Side-chain replacements in a minibinder against a bacterial MFS transporter

The binder covers a patch of helices and loops on a bacterial target annotated as an MFS transporter, where aromatic and aliphatic side chains lie beside a group of acidic ones. The target sequence may represent a single domain.

Target sequence: MVEADGLCMSYGPVVALADASFKAKKGEVLGLLGPNGAGKTTTMKILTTQIVPTAGQAKVAGFDILKEAIEVRRRVGYLPETPPLYPEMEVAEYLDFVGKARGLDGAALKQRVDYVVHACGLRTVYRTPVGTLSRGYGQRTGLAQALIHDPEVLILDEPTSGLDPIQIMGIRELIRAIAKDKTILFSTHILQEAQAISDRIVIITEGNIVADGTVEELEAKVSRGQRFSLTVKTAASDLKNALTGLKSRADIDFNITELSGYSKAMIETSSGTGIWEQLTELIHTNKWPVKEFTRKRASLEEAFRYYVKPRTKEKAA

Starting binder, 67 residues in three helices: MKLTKNAQSALDYYYEIYKRRRKKLKKSERKKFEKNQAKSFEKLVRFLFLEDMAEEQLKEFKRYIKR

In silico complex, binder last:
Amino acid sequence: MVEADGLCMSYGPVVALADASFKAKKGEVLGLLGPNGAGKTTTMKILTTQIVPTAGQAKVAGFDILKEAIEVRRRVGYLPETPPLYPEMEVAEYLDFVGKARGLDGAALKQRVDYVVHACGLRTVYRTPVGTLSRGYGQRTGLAQALIHDPEVLILDEPTSGLDPIQIMGIRELIRAIAKDKTILFSTHILQEAQAISDRIVIITEGNIVADGTVEELEAKVSRGQRFSLTVKTAASDLKNALTGLKSRADIDFNITELSGYSKAMIETSSGTGIWEQLTELIHTNKWPVKEFTRKRASLEEAFRYYVKPRTKEKAA
Amino acid sequence: MKLTKNAQSALDYYYEIYKRRRKKLKKSERKKFEKNQAKSFEKLVRFLFLEDMAEEQLKEFKRYIKR
């Protein structure tokens, strides 16, 4: 439903996109996750045909963004981070206006306006000037305008930005409800939002796509071997001695922290087999009371840090 | 240089709202209103009508609101 192939965008000496390649399948919610300035908004402006890329190709809803831009616009709804709301129009007047701009009139317009008012929870503010809305209702109104013409694809730029936690949850629920019969591409710089809303995540940094996968896939790719957390009721020197002994027989690294009467070890191995069983045997042999003994895996936060770390100058290109 | 039916229909609706609201204002308030409306309309047109209407209709609207 969305296909980006080698998208590049330069503004004079500034390279906003160096190579953006990714796809969103029909009915998929794809999160474009990256720090501010990474190329998220530029990517979305290209896909909504607002700007022409310096190089590369893209299709949206099966239409080429360069040759068939009008066909793309008919099938795409766009929510910018700050929707261009018309402050003196009532919500109803604003939606009528944008519906007419999209080719709706008469009964069809009324039907679509009624639908988006209901779907976006705008009934209580229907006759309220958009300039007096809370930020949450402003975003809901912007989402309603993006939906008015019944697009196949929604492109949402930072849809939860600037909202309080209750408003964020409401917008998440709306996006998930809409996603049942639409393809959605949204951007965020907030990991929690990408994780909460997305079926898949594409990570972008410095204009490059550096990762693409489900949360589970991204976490797995940064997990190098196994990690264990072991907290036992013994002196740190005893735990260190035992783990140092294990280190002579297995490829592990560890560190130990003292916690009020307990010692905690974080143990890592890139190639060891049977480490869980060997740690279990150490616990048994030393008769340590165990507070915690778990396998750990990388989190999405750890994956994000790994992929967006500044490159060394030898790898910068 | 014809607008599409969609663009013309939306513009006609906007002009009706604009005129109705402008008429209710005191003369002292109209200049600020007109300036704000031109800015807001430009943003909305560029957002909605990128190919159909952007430059030429912006010019026509700006002339119209000055009348």

All structures and outcomes here are computed, and experiments might show otherwise.

At the start, binder helix 1 lies along the target helix bearing E93, D96, F97, K100 and A101. Binder helix 2 also reaches F97 and covers the target loop containing Y86 and E88. Each step is compared with the parent, the best design up to that point.

Step 1. Engineered into the parent, I17S+L48I greatly loosens predicted binding. In the parent, binder I17 rests against target M89 and E93, and binder L48 against target F97 and V98. The variant cannot be placed reliably on the target. Serine offers less nonpolar surface, and isoleucine branches closer to the backbone than leucine, so either could spoil the fit. The parent is retained.

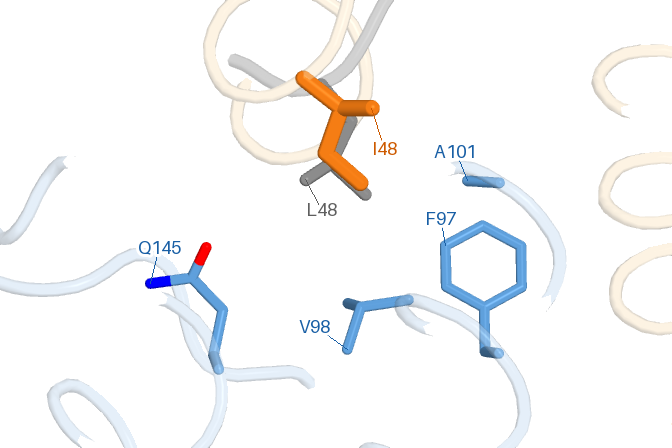
L48I beside target F97, V98, A101 and Q145, with the old side chain gray, the new one orange and target residues blue. Dashes in these pictures mark polar contacts in a single prediction; the description keeps to bonds found in a majority of the models.

Step 2. The binder is changed by A38V+L50F, with no net effect on predicted binding. Position 38, in helix 2, makes no lasting target contact as either residue. In the following loop, L50 only grazes target R73, whereas F50 lies against it. Binder Q37 gains packing on target E88, but binder Y14 and S40 lose theirs on target Y86, as does binder F47 on target Y78. These shifts may cancel, and neither replacement is kept.

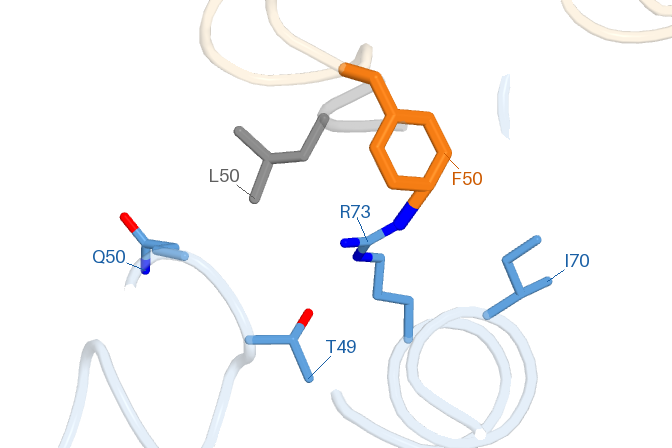
L50F near target T49, Q50, I70 and R73.

Step 3. What Y13N+F49Y produces is weaker predicted binding. Binder Y13 spans target E93, D96, F97 and K100 and hydrogen-bonds to D96, while binder F49, in the loop, covers target A101. No dependable bound arrangement emerges for the variant. Asparagine is probably too short to replace the ring, although the added hydroxyl at position 49 could also be costly. The pair is dropped.

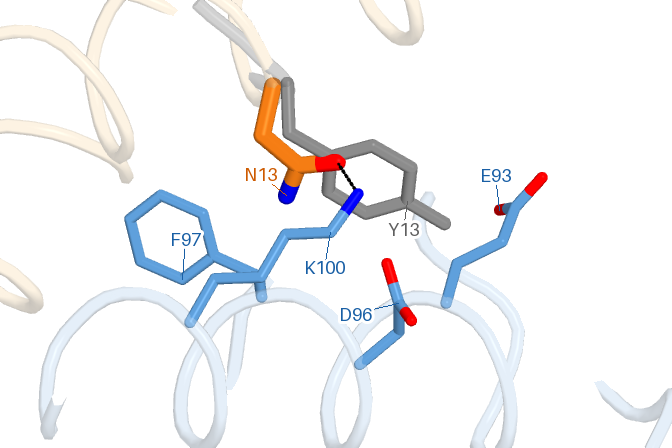
Y13N against target E93, D96, F97 and K100.

Step 4. Y14F+F33Y probably makes little difference to modelled binding. Binder F14, in helix 1, lacks the hydrogen bond that Y14 makes to target Y86 but still meets Y86, M89 and F97. Either ring at binder position 33 contacts target E88. The ring at position 14 therefore seems to matter more than its hydroxyl. The parent is unchanged.

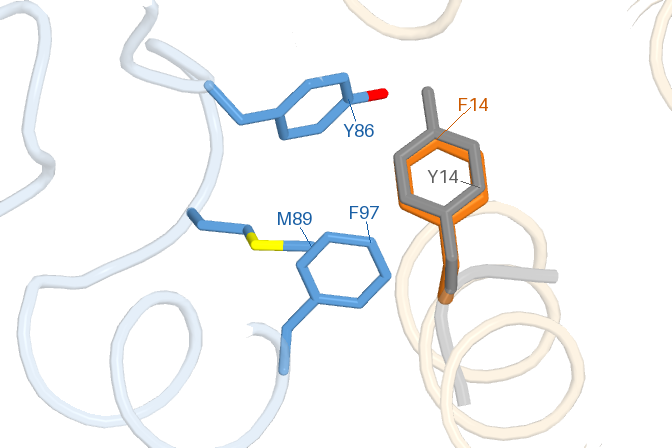
Y14F among target Y86, M89 and F97.

Step 5. Introduced into the parent, F49H+E51R is predicted to loosen binding. Binder F49 normally contacts target A101, while E51, in binder helix 3, has no stable partner on the target. The variant's placement is uncertain, so its contacts are unknown. Histidine may be too polar for the alanine methyl group, or the charge reversal may be unfavorable near target R73 and R102. Both are discarded.

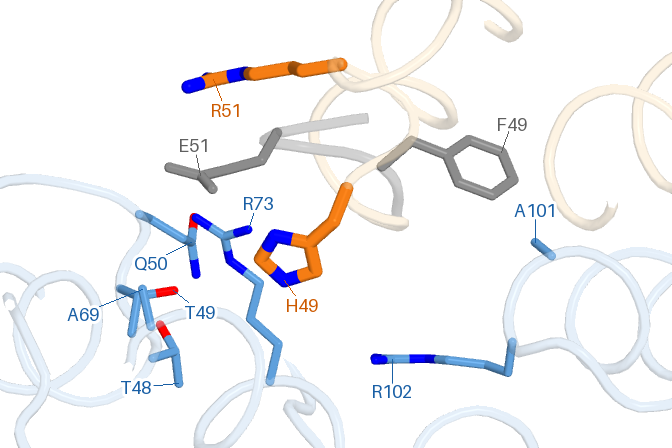
F49H+E51R with target residues including Q50, R73, A101 and R102.

Step 6. The binder receives N6A+F33I, and predicted binding stays about level. Binder N6, in helix 1, contacts target G103, whereas A6 only brushes K100, A101 and G103. Binder I33 likewise skims target E88, where F33 makes fuller contact. Binder F41 gains contact with target F97, which may compensate, or the two trimmed contacts may simply contribute little. The parent stands.

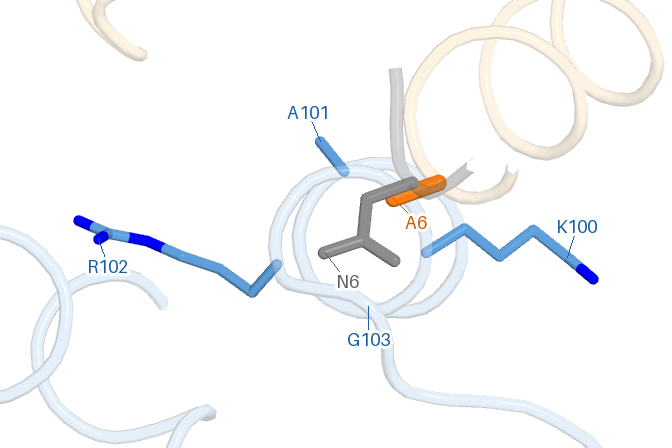
N6A beside target K100, A101, R102 and G103.

Step 7. What T4P+L44I yields is tighter predicted binding. In helix 2, binder L44 contacts target F97, while I44 turns to the target loop at P84, L85 and Y86. Binder N6 exchanges its contact with target G103 for a hydrogen bond to the backbone of A101. Position 4 has no persistent contact before or after, though proline could stiffen the loop leading into helix 1. The contributions cannot be separated, and both replacements enter the new parent.

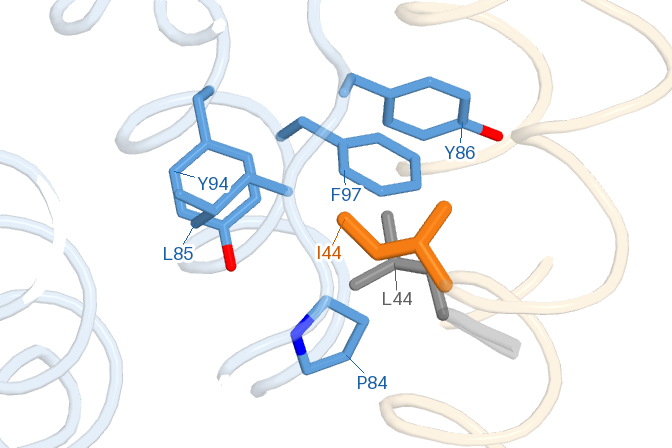
L44I among target P84, L85, Y86, Y94 and F97.

Step 8. A10F+I17R is expected to impair binding severely. In helix 1, binder A10 fits against target F97, K100 and A101, and binder I17 against target E93. The variant has no well-defined position on the target. Arginine could in principle pair with E93, but a phenyl ring in place of the A10 methyl plausibly pushes the helices apart. Either replacement may be responsible, and neither is kept.

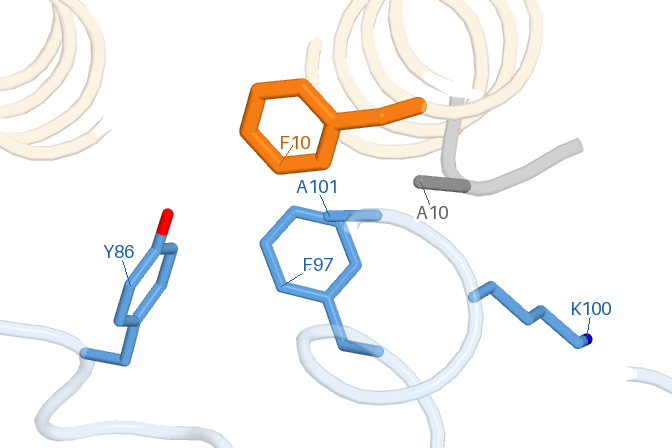
A10F facing target Y86, F97, K100 and A101.

Step 9. Built into the parent, A10P+L48R sharply loosens computed binding. Binder A10 and L48 both contact target F97, the first also meeting K100 and A101 and the second V98. The variant gives no trustworthy complex. Proline is likely to distort helix 1, and arginine brings a charge to a nonpolar patch. The parent is retained.

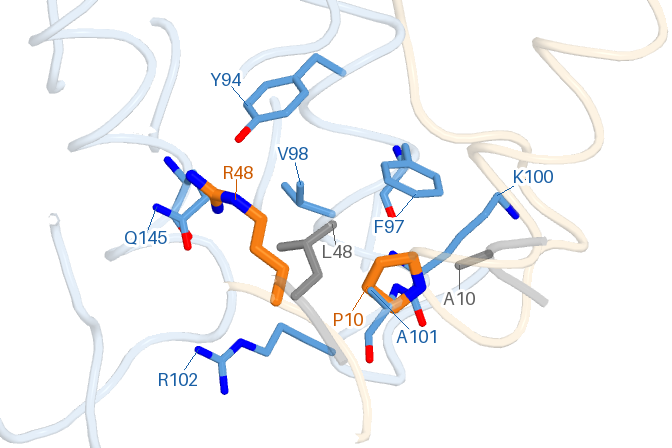
A10P+L48R, laid onto the earlier design's pose, near target Y94, F97, V98, K100, A101, R102 and Q145.

Step 10. The binder is changed by I17Q+L48N, and a large predicted impairment follows. Polar amides replace the hydrocarbon that binder I17 presents to target E93 and binder L48 presents to target F97 and V98. The new contacts cannot be assigned with confidence. As in step 1, lost nonpolar fit at one or both positions is a reasonable inference. The pair is dropped.

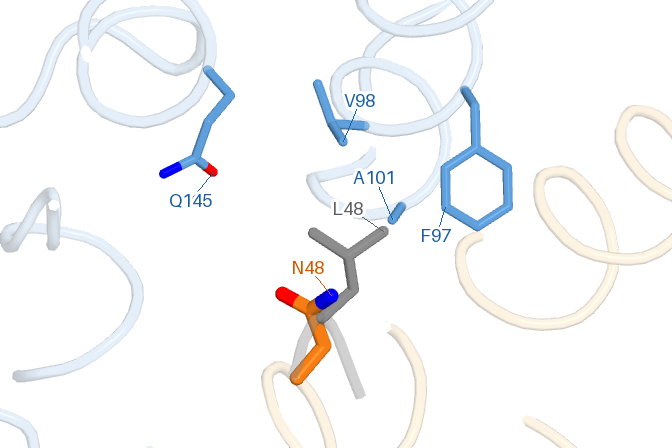
L48N near target F97, V98, A101 and Q145.

Step 11. What R21K+L50F produces is tighter modelled binding. In helix 1, binder K21 keeps the salt bridge that R21 makes with target E93, and lies against target E88 where arginine hydrogen-bonds to its backbone. Binder F50 reaches target R73, which L50 does not steadily engage, and aromatic rings generally pack well on arginine. Since L50F also belongs to the neutral pair of step 2, it cannot take sole credit. Both replacements are carried forward.

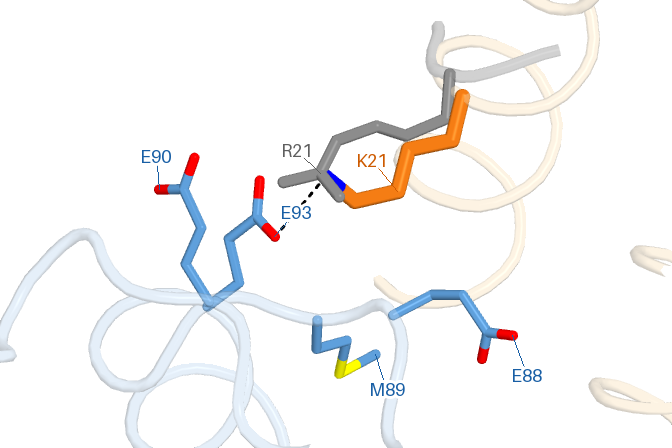
R21K beside target E88, M89, E90 and E93.

Step 12. S40D+E60Q probably impairs binding, according to the prediction. Binder S40, in helix 2, contacts target Y86, and D40 keeps that contact while adding P87. Position 60, in helix 3, has no sustained contact as either residue. The contacts do not explain the loss, and the parent stands.

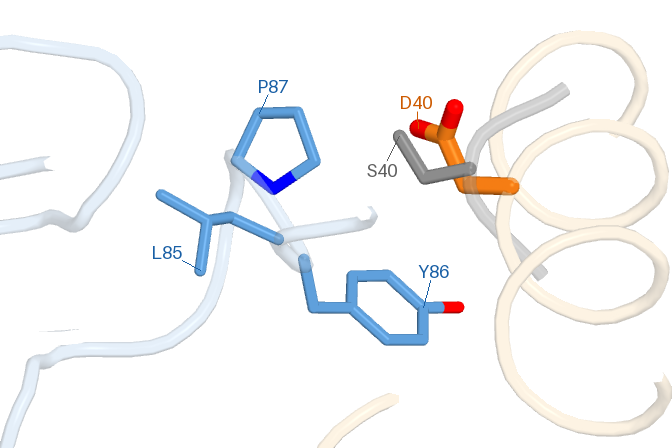
S40D next to target L85, Y86 and P87.

Step 13. Engineered into the parent, A10M+S40T loosens predicted binding. Binder M10 meets target F97, K100 and A101, as alanine does, and binder T40 stays on target Y86 like serine. Crowding at position 10 would agree with step 8, with flexible methionine easier to accommodate than phenylalanine. Threonine's modest helix propensity could also contribute. Neither is kept.

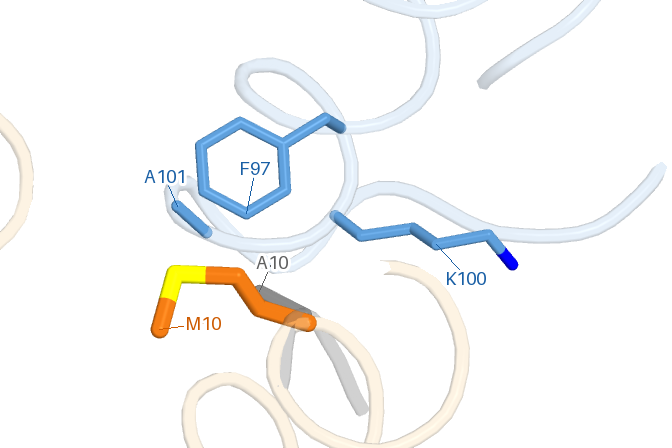
A10M against target F97, K100 and A101.

Step 14. The binder is changed by S40D+Q57M, and what follows is a large predicted enhancement. Binder D40 retains serine's contact with target Y86, and position 57, in helix 3, has no steady target partner in either form. Elsewhere, binder F41 moves from target Y86 to F97, binder F50 adds target A69, and binder N6 loses its packing on target A101. Step 12 puts S40D into the same parent with the opposite result, so the accompanying helix 3 replacement appears to matter. Methionine might alter how the binder's helices settle together, but the contacts do not establish this. The variant becomes the parent.

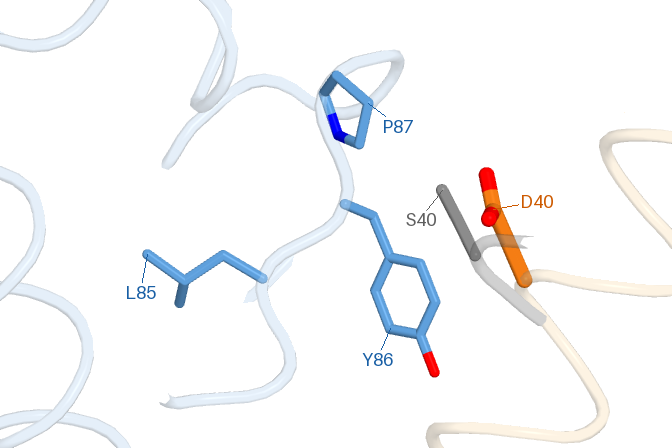
S40D alongside target L85, Y86 and P87.

Step 15. What F41W+I44V gives is essentially unaltered predicted binding. In helix 2, binder W41 adds target Y86 to the F97 contact of F41. Binder V44 keeps isoleucine's contacts with target Y86 and F97 and adds P84 and L85. The larger ring may offset the smaller aliphatic group, so touching more residues need not mean a better fit. The parent is unchanged.

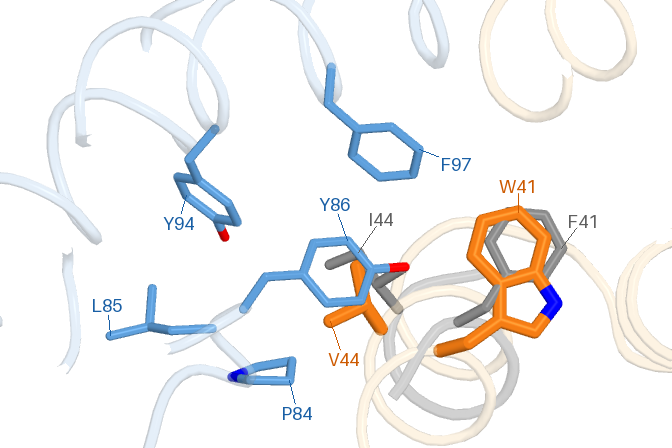
F41W+I44V among target P84, L85, Y86, Y94 and F97.

Step 16. Y13H+L48D is predicted to impair binding greatly. Binder H13 still lies on target D96, F97 and K100, but trades tyrosine's hydrogen bond to D96 for one to the E93 backbone. Binder L48 sits against target V98, whereas D48 makes only glancing contact with V98, A101 and R102. A carboxylate is likely to be costly on this nonpolar spot, and the smaller ring at position 13 may add to the loss. Both are discarded.

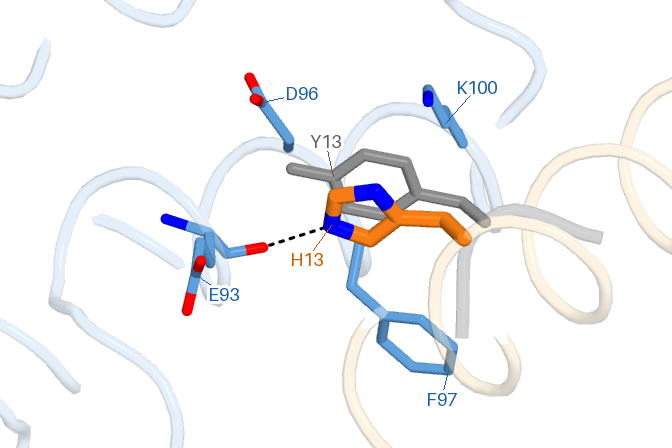
Y13H facing target E93, D96, F97 and K100.

Step 17. Introduced into the parent, Q37M+I44L tightens predicted binding. In helix 2, binder M37 settles against target E88, which Q37 scarcely reaches. Binder L44, the starting residue restored, keeps the contacts of I44 with target Y86 and F97 and adds Y94. Binder N36 gains packing and a hydrogen bond with target E88, and binder L48 reaches target A101. Meanwhile binder K21 releases target E88, and binder F47 leaves target P84. Leucine may fit this aromatic cluster better in the present background, but its effect is not isolated from that of M37. Both are kept.

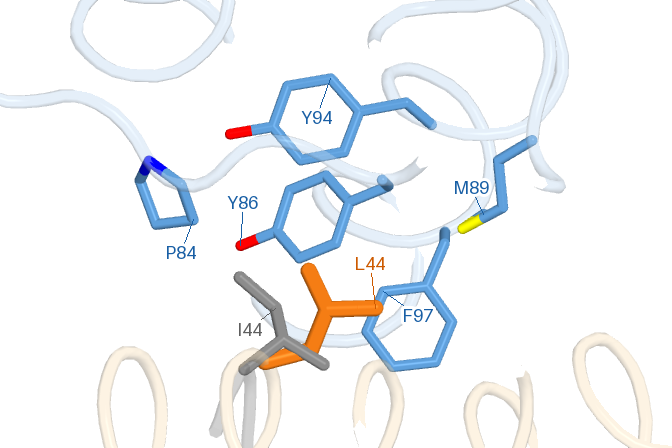
I44L among target P84, Y86, M89, Y94 and F97.

The product of step 17 is the best design overall. It differs from the start by T4P+R21K+Q37M+S40D+L50F+Q57M and is predicted to bind far better, through a confidently modelled interface.

Final binder: MKLPKNAQSALDYYYEIYKRKRKKLKKSERKKFEKNMAKDFEKLVRFLFFEDMAEEMLKEFKRYIKR

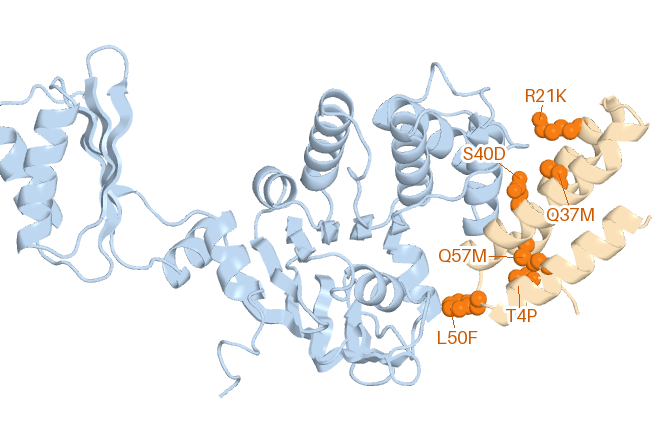
The whole final complex, with the target pale blue, the binder pale orange and side chains that differ from the start as orange spheres.

The predictions favor a binder that surrounds target F97 with nonpolar surface, supplied here by A10, Y13, Y14, F41, L44 and L48. Because every replacement is made in a pair, preferences at single positions are inferences. They point to alanine at binder position 10, tyrosine at 13 to reach target D96, an aromatic ring at 14 and leucine at 48 against target V98. Binder position 44 accepts several aliphatic side chains, and position 41 appears to accept phenylalanine or tryptophan.

Around this core, the favored design pairs binder R20 and K21 with target E93, which binder I17 also contacts. Binder F33, N36 and M37 meet target E88, and binder D40 lies on target Y86, although its value depends on context. Phenylalanines complete the interface: binder F47 on target Y78, P80 and Q145, binder F49 on target A101, and binder F50 on target A69, I70 and R73. The predictions disfavor designs with bulk or proline at binder position 10, smaller polar residues at 13, polar or charged residues at 17, more polar rings at 49, and polar, charged or beta-branched residues at 48.